User: How does a small protein grip a mostly helical surface where oily and aromatic side chains lie among charged ones? The target is a bromo domain-containing protein from Digenea, and the binder is an 86-residue minibinder.

Target sequence: MEPVWIQEAKQLAEKIRPILNALRSHILAGPFQKPVTVDEAPDYYDIIVFPIDLSTMWERLKSNYYVTKSLFIADMMRMFHNCRTYNQQDSYLYRSANTLERYFINKMKEADLWP

Starting binder: QDELEELVENALKFFSKKSRKIFLKKLKALVKFNNGDDFDPDDLALEFEDGDDEDELKQIRRILRDLRIKDSGNLSSLFRRFRRRR

Predicted structure:
């Protein structure tokens, strides 16, 4: 018999998985799919101390890292914050982060996972 | 630019009528996003539903992502070109 905390983490993962997949499939999500490379942005890691992306979140989901919804929210919101920190306010990427954040919050609310 | 337009024309030639409608709806939303107009973030989501051709929807996502990346200066023109029906 599995411990209760493992059962609860698996139940949370089942709720998170469709939300993460919805983000990954969104048309604006292309730039967020994988870690930013030095070729794309040579100074990125000089500015962004704690990078995160959708593929890393997917690996974390598969490894049962998200034992609470707060850990998932923190990673996703940090991804959007990093984007807005690195990119200019009127840029396509900055606006993409704003749109995806609204989408993410709506998906979390629909799943009763938004605080 | 010309290569991407040719890719779109060839893909739409073989898309089902349902997939063509989905593509045009998403292209319209992408034009709104490009212009800074208000729009529903769900309009640029691409979630599969029963009866959808999954392979065609994946190709629609790839095309629209490529349009966004390569230069969207004439997205309105592309929308008008591909909206017309016979």
């Amino acid at each position: 018999m599995e411990p209760v905390w493992i059962q609860e983490a698996k139940q949370l993962a089942e709720k998170i998985r469709p939300i993460l997949n919805a983000l990954r499939s969104h048309i604006l999500a292309g730039p967020f799919q994988k870690p930013v490379t030095v070729d794309e942005a040579p100074d990125y890691y000089d500015i962004i101390v704690f990078p995160i992306d959708l593929s890393t979140m997917w690996e974390r989901l598969k490894s049962n890292y998200y034992v609470t919804k707060s850990l998932f929210i923190a990673d996703m919101m940090r991804m959007f914050h990093n984007c807005r920190t690195y990119n200019q306010q009127d840029s396509y990427l900055y606006r993409s982060a704003n749109t995806l954040e609204r989408y993410f919050i709506n998906k979390m609310k629909e799943a009763d996972l938004w605080p | 630019q010309d290569e991407l337009e040719e890719l779109v024309e060839n893909a739409l030639k073989f898309f089902s009528k349902k997939s063509r409608k989905i593509f045009l709806k998403k292209l319209k939303a992408l034009v709104k996003f490009n212009n800074g107009d208000d729009f529903d973030p769900d309009d640029l989501a691409l979630e599969f539903e029963d009866g959808d051709d999954e392979d065609e929807l994946k190709q629609i996502r790839r095309i629209l992502r490529d349009l966004r990346i390569k230069d969207s200066g004439n997205l309105s023109s592309l929308f008008r070109r591909f909206r017309r029906r016979r």

Model: It has to cover the oily groups while leaving polar ones with partners or water. The starting design approaches target Ile27, Leu28, Tyr92 and Tyr103 with its second and third helices and the loop between them. All structures and outcomes here are computed, with no binding measurements behind them. Each variant is compared with the parent sequence, meaning the best design so far.

User: What is the verdict on Glu47Leu+Ser72Pro: tighter, looser or the same?

Model: Much looser, by prediction. In the parent, loop residue Glu47 hydrogen-bonds to target Tyr103 and forms a salt bridge with target Lys107, while Ser72 has no steady contact. The variant finds no reliable binding position. Leucine can make neither polar bond, but proline also restricts the backbone, so either could be responsible.

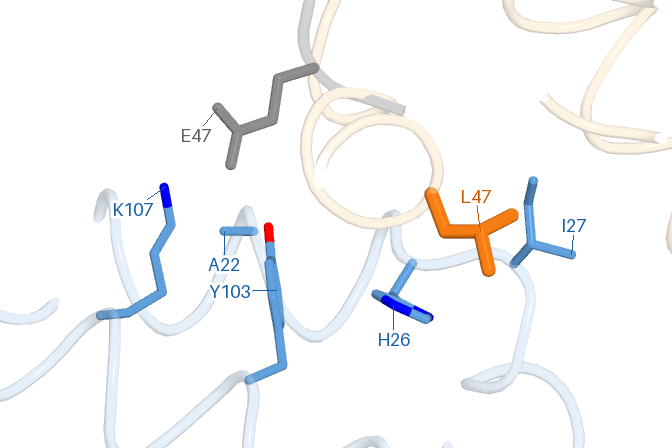
Glu47Leu overlaid on the parent's pose near target Tyr103 and Lys107, with the old side chain gray, the new one orange and target residues blue. The close-ups each come from a single predicted structure, whose polar contacts are dashed; the text goes by what most predictions agree on, which may be fewer bonds.

User: Is the binder improved by Leu44Ala?

Model: It appears not; predicted binding worsens sharply. Binder Leu44, in the loop, rests against target Ile27 and Leu28 and makes a backbone-to-backbone hydrogen bond with Ile27. With alanine, the complex has no dependable pose. Alanine retains the backbone groups, so the missing side-chain packing is the likelier cause.

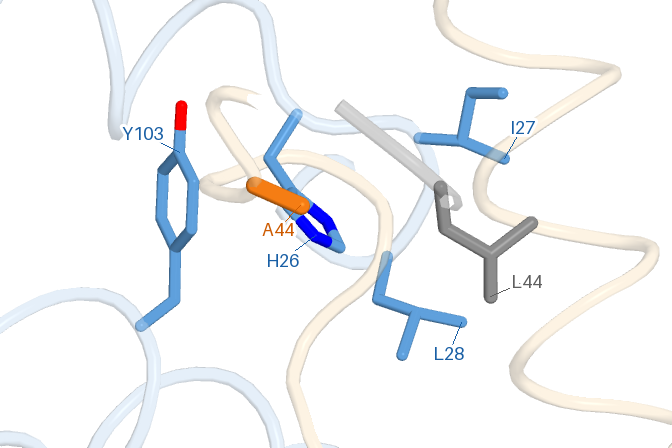
Leu44Ala overlaid on the parent's pose near target Ile27 and Leu28.

User: Does Leu44Met outperform the parent sequence?

Model: No, it is predicted to underperform badly, again without a settled pose. Methionine is oily and similar in size to leucine, but unbranched and more flexible. Together with the alanine result, this suggests that target Ile27 and Leu28 suit leucine's particular shape.

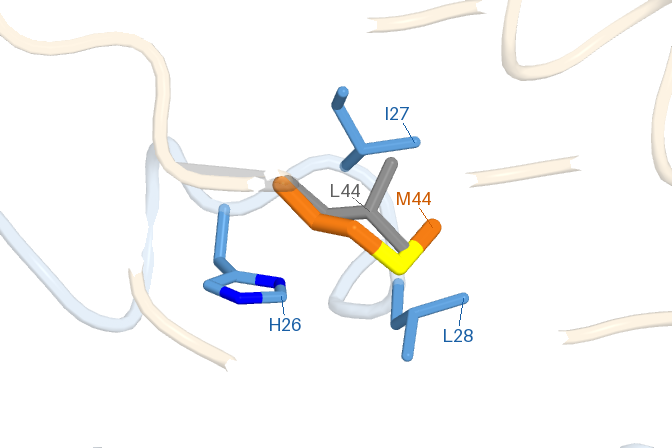
Leu44Met beside target His26, Ile27 and Leu28.

User: Should I expect Phe33Leu+Asp38Thr to boost binding?

Model: No, expect no real change. In the second helix, leucine keeps Phe33's contacts with target Leu28, Tyr92 and Arg95, including the backbone hydrogen bond to Arg95, but loses Ser96. Loop residue 38 gives up a faint contact with target Arg102. Elsewhere, binder Arg61 shifts from target Ser25 to Ile27, and binder Arg65 loses its hydrogen bonds to the target backbone. A ring seems dispensable at position 33, but the parent stays.

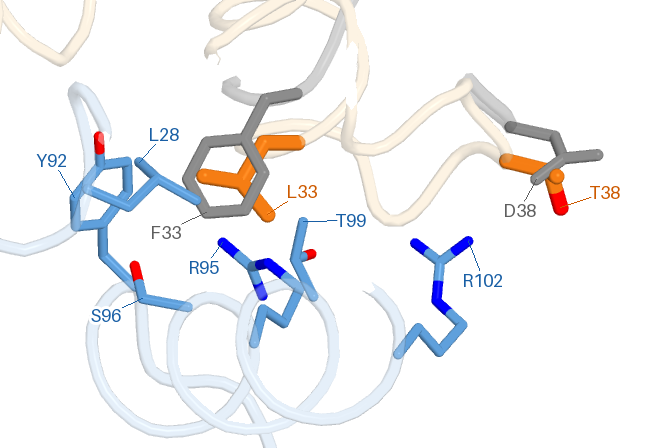
Phe33Leu+Asp38Thr with target Leu28, Tyr92, Arg95 and Arg102.

User: Does Lys26Glu tend to improve or spoil binding?

Model: It spoils it severely in the prediction. Binder Lys26, in the second helix, lies against target Ile27, and the variant cannot be placed with confidence. Glutamate offers a shorter hydrocarbon stretch for packing. It also reverses the charge, which might disturb the binder's own acidic loop.

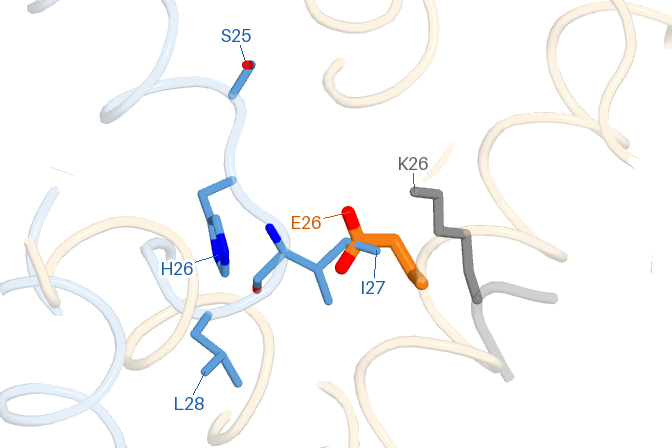
Lys26Glu overlaid on the parent's pose near target His26 and Ile27.

User: Is Phe39Tyr+Leu46Phe tighter, looser or the same?

Model: Far looser, as modelled. Both positions are in the loop: Phe39 sits on target Thr99 and hydrogen-bonds through its backbone to target Arg102, while Leu46 only grazes target Ser25. No trustworthy pose remains. Both side chains grow, so crowding is possible, but this pair cannot separate their effects.

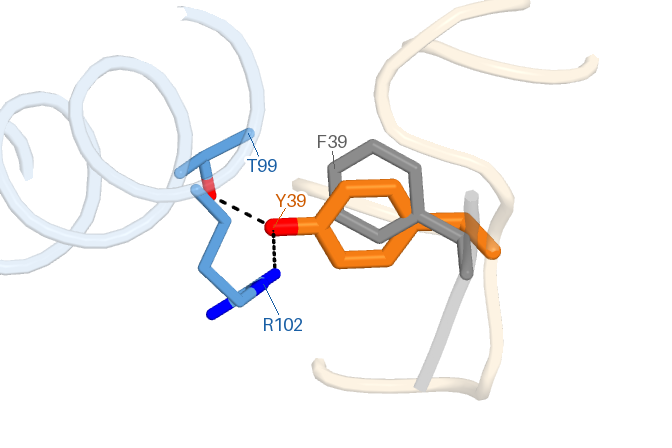
Phe39Tyr beside target Thr99 and Arg102.

User: Does Leu30Ile+Asp42Met improve the binder?

Model: It appears not; computed binding falls steeply. Leu30, in the second helix, brushes target Leu28 and Tyr92, and loop residue Asp42 leans on target Tyr103. The variant has no convincing pose. Isoleucine branches close to the backbone, which helices favor less, and methionine removes a charge that may help shape the loop. Either could matter.

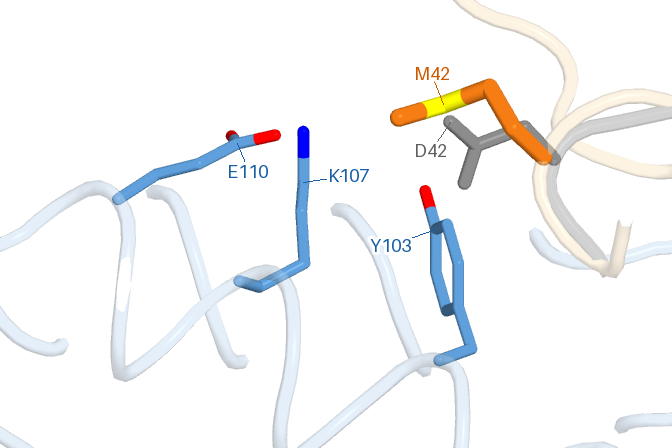
Asp42Met near target Tyr103, Lys107 and Glu110.

User: Does Phe39Tyr alone outperform the parent sequence?

Model: No, it underperforms in the prediction, though less severely than when paired with Leu46Phe. Without a reliable pose, the parent's contacts with target Thr99 and Arg102 cannot be confirmed. The only addition is a hydroxyl, which may lack room or a hydrogen-bonding partner here.

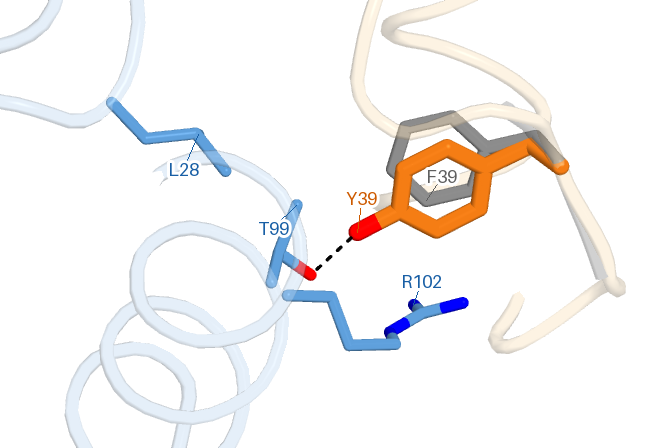
Phe39Tyr with target Leu28, Thr99 and Arg102.

User: Should I expect a boost from Phe33Tyr?

Model: No, expect about the same binding. Tyrosine keeps target Leu28 and Arg95, backbone hydrogen bond included, and trades Tyr92 and Ser96 for Thr99. Binder Arg61 gains a hydrogen bond to the backbone of target Ser25, while binder Arg68 leaves target Pro31. Position 33 seems to accept various bulky, largely nonpolar side chains. The parent is unchanged.

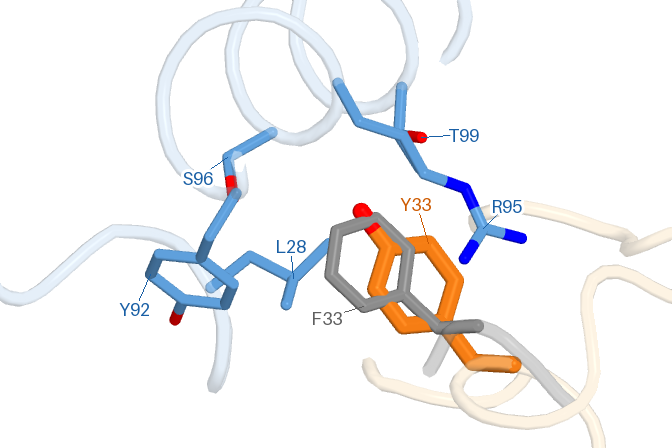
Phe33Tyr among target Leu28, Tyr92, Arg95, Ser96 and Thr99.

User: Does Leu30Ile+Glu47Val help or harm binding?

Model: It is predicted to do great harm, leaving no well-defined pose. Valine cannot reproduce Glu47's bonds to target Tyr103 and Lys107. Both variants lacking that glutamate fare poorly, but so do both carrying Leu30Ile, so neither replacement can be singled out.

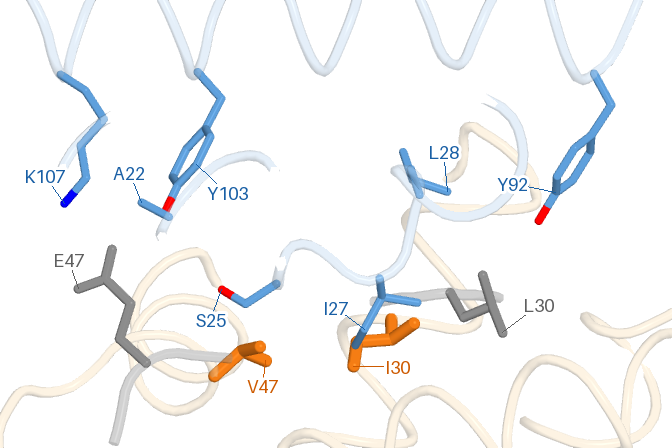
Leu30Ile+Glu47Val overlaid on the parent's pose near target Leu28, Tyr92, Tyr103 and Lys107.

User: What is the verdict on Asn34Val?

Model: Tighter, by prediction, and it joins the parent sequence. Binder residue 34, in the second helix, makes only glancing contact with target Tyr92 and Arg95 both before and after, so the contacts do not explain the gain. A small nonpolar group may be easier than an amide to shelter beside the tyrosine ring.

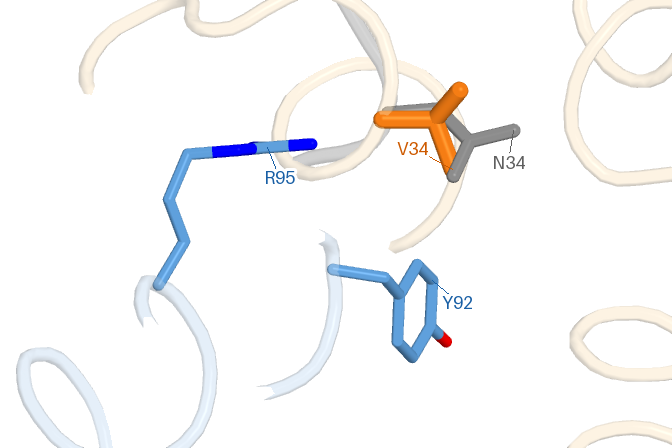
Asn34Val beside target Tyr92 and Arg95.

User: Is the binder improved by Arg68Phe?

Model: It appears so in the model, and this replacement is carried forward too. In the third helix, Arg68 lies against target Tyr92, whereas phenylalanine reaches both Tyr92 and Leu28. Binder Phe33 loses its own contact with Tyr92. An uncharged ring probably covers this oily patch better than a flexible, charged chain does.

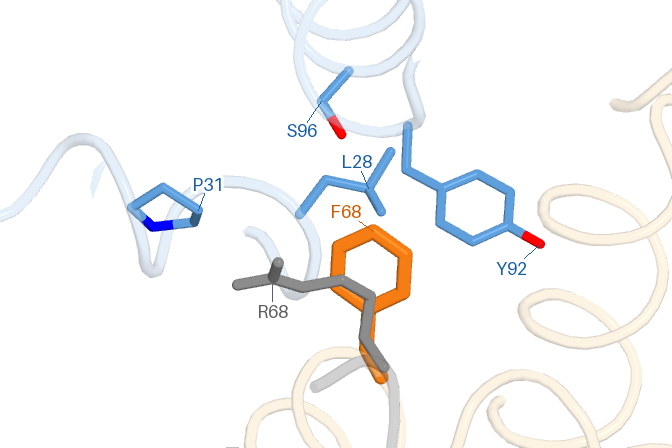
Arg68Phe with target Leu28, Pro31, Tyr92 and Ser96.

User: Does Arg65Gln outperform the parent sequence?

Model: No, it is computed to underperform. Like arginine, glutamine at this third-helix position hydrogen-bonds to the backbone of target Arg24 and His26 and touches Ile27 and Gly30. Binder Leu30 gains target Ile27 and binder Phe68 gains target Pro31 and Ser96, while binder Asp42 loses target Tyr103. These shifts do not clearly explain the decline, but a charged donor may hold backbone carbonyls more firmly than a neutral amide.

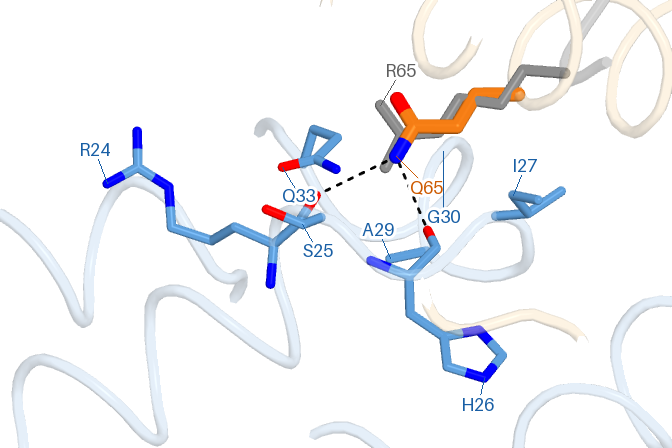
Arg65Gln near target Arg24, His26, Ile27 and Gly30.

User: Should I expect Leu64Ala+Phe68His to boost binding?

Model: No, expect a decline. In the third helix, alanine still touches target Ile27, though with less surface than leucine. Histidine keeps target Leu28 but loses Tyr92, and binder Arg61 loses a hydrogen bond to target Ser25. Both replacements reduce nonpolar coverage, a plausible cause that cannot be assigned to just one.

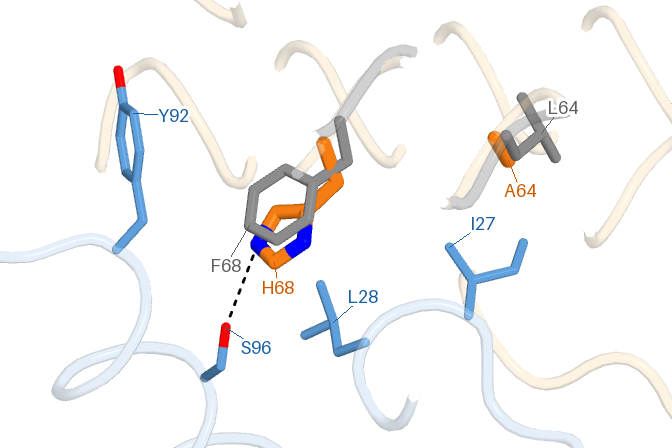
Leu64Ala+Phe68His with target Ile27, Leu28 and Tyr92.

User: Does the binder replacement Leu27Phe tend to improve or spoil binding?

Model: It seems to do neither in the prediction, and it is not kept. Neither side chain at this second-helix position touches the target steadily, so the ring adds no lasting interface.

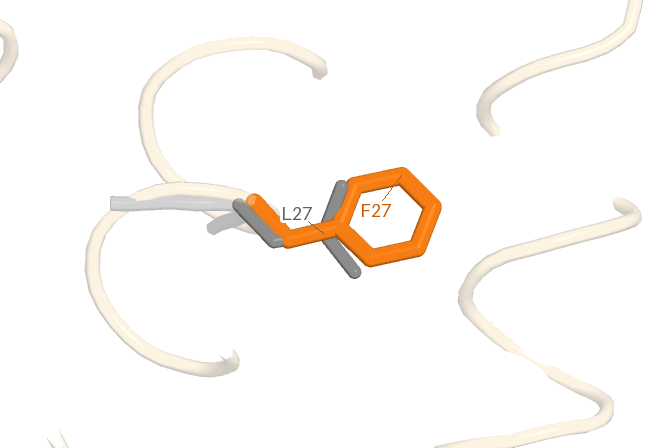
Leu27Phe on the binder, with no target residue close enough to draw.

User: Is Asp38Glu+Ile69Arg tighter, looser or the same?

Model: Tighter, as modelled, and both enter the parent sequence. Neither loop position 38 nor third-helix position 69 has a steady target contact before or after, so contacts offer no explanation. The pair might stabilize the binder's own shape, but neither can take the credit alone.

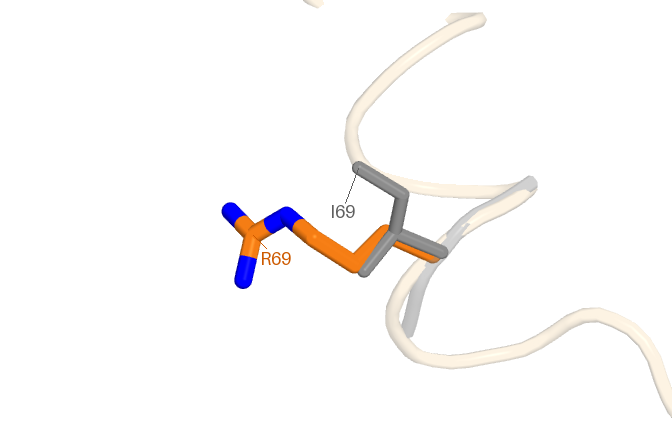
Ile69Arg on the binder, with no target residue close enough to draw.

User: Does Gly36Tyr+Asp42Leu improve the binder?

Model: It appears not; predicted binding deteriorates greatly. In the parent's loop, Gly36 skims target Arg95 and Asp42 rests on target Tyr103. The variant has no credible pose. Glycine permits backbone turns that tyrosine resists, and this is another poor result with an oily residue at 42, though that change always comes with a second one.

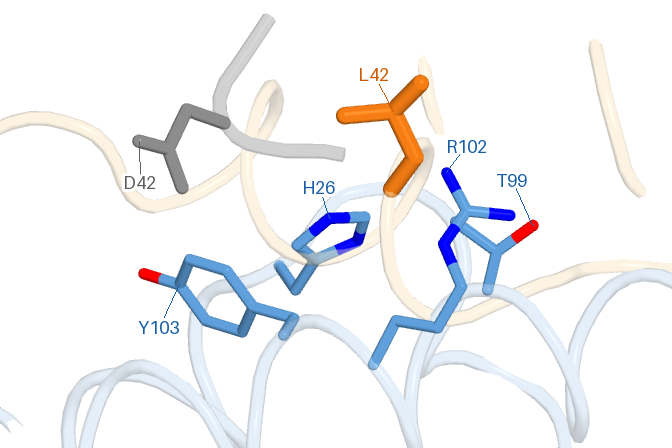
Asp42Leu overlaid on the parent's pose near target Arg102 and Tyr103.

User: Does Ala29Phe+Arg65Gln outperform the parent sequence?

Model: No, it underperforms by prediction. Binder position 29, in the second helix, stays clear of steady target contact. Gln65 keeps the hydrogen bonds to the backbone of target Arg24 and His26, but only rests against Ile27, whose backbone arginine also bonds in this parent. Binder Leu30 and Phe68 gain the same contacts as with Arg65Gln alone. That earlier decline makes glutamine the likelier cause.

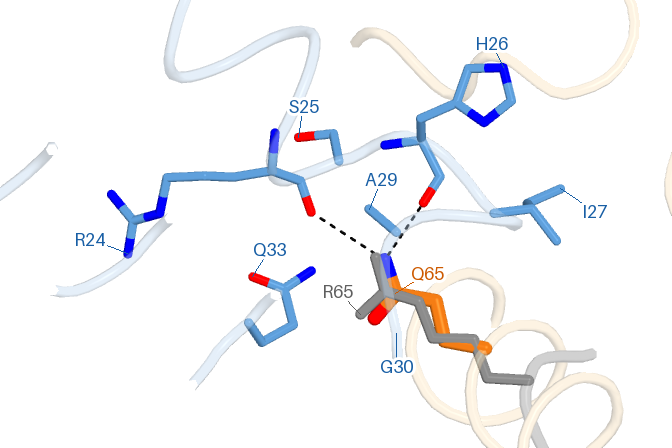
Arg65Gln beside target Arg24, His26, Ile27 and Gly30.

User: Which design is best overall?

Model: The one carrying Asn34Val+Asp38Glu+Arg68Phe+Ile69Arg. It is predicted to bind far better than the start, with a confidently modelled interface.

Final binder: QDELEELVENALKFFSKKSRKIFLKKLKALVKFVNGDEFDPDDLALEFEDGDDEDELKQIRRILRDLFRKDSGNLSSLFRRFRRRR

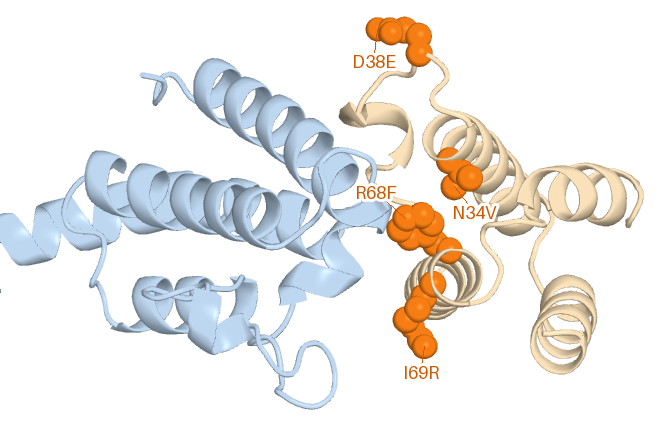
The final complex, with the target pale blue, the binder pale orange and side chains that differ from the start as orange spheres.

User: What does this target want from a binder?

Model: The predictions favor close nonpolar packing over target Ile27, Leu28 and Tyr92. Binder position 44 prefers leucine to alanine or methionine, and Leu46 and Leu64 also cover Ile27. Phenylalanine at 68 spans Leu28 and Tyr92, and valine at 34 meets Tyr92 in the final model. Position 33 is more forgiving, accepting phenylalanine, tyrosine or leucine.

Around that patch, they favor arginine at binder position 65 for the backbone of target Arg24, His26 and Ile27, and phenylalanine at 39 against target Thr99. Binder Arg61 hydrogen-bonds to target Ser25, and binder Pro41 lies across target Thr99, Arg102 and Tyr103, though no variant tests either. Binder Asp42 beside target Tyr103 and binder Glu47 paired with target Lys107 look worth keeping, as do Glu38 and Arg69 away from the interface, all on evidence from paired replacements.

The predictions argue against glutamate at binder position 26, tyrosine at 39 and glutamine at 65. Above all, they discourage adding oily or bulky side chains indiscriminately to the binder's loop, where such variants repeatedly leave no reliable pose.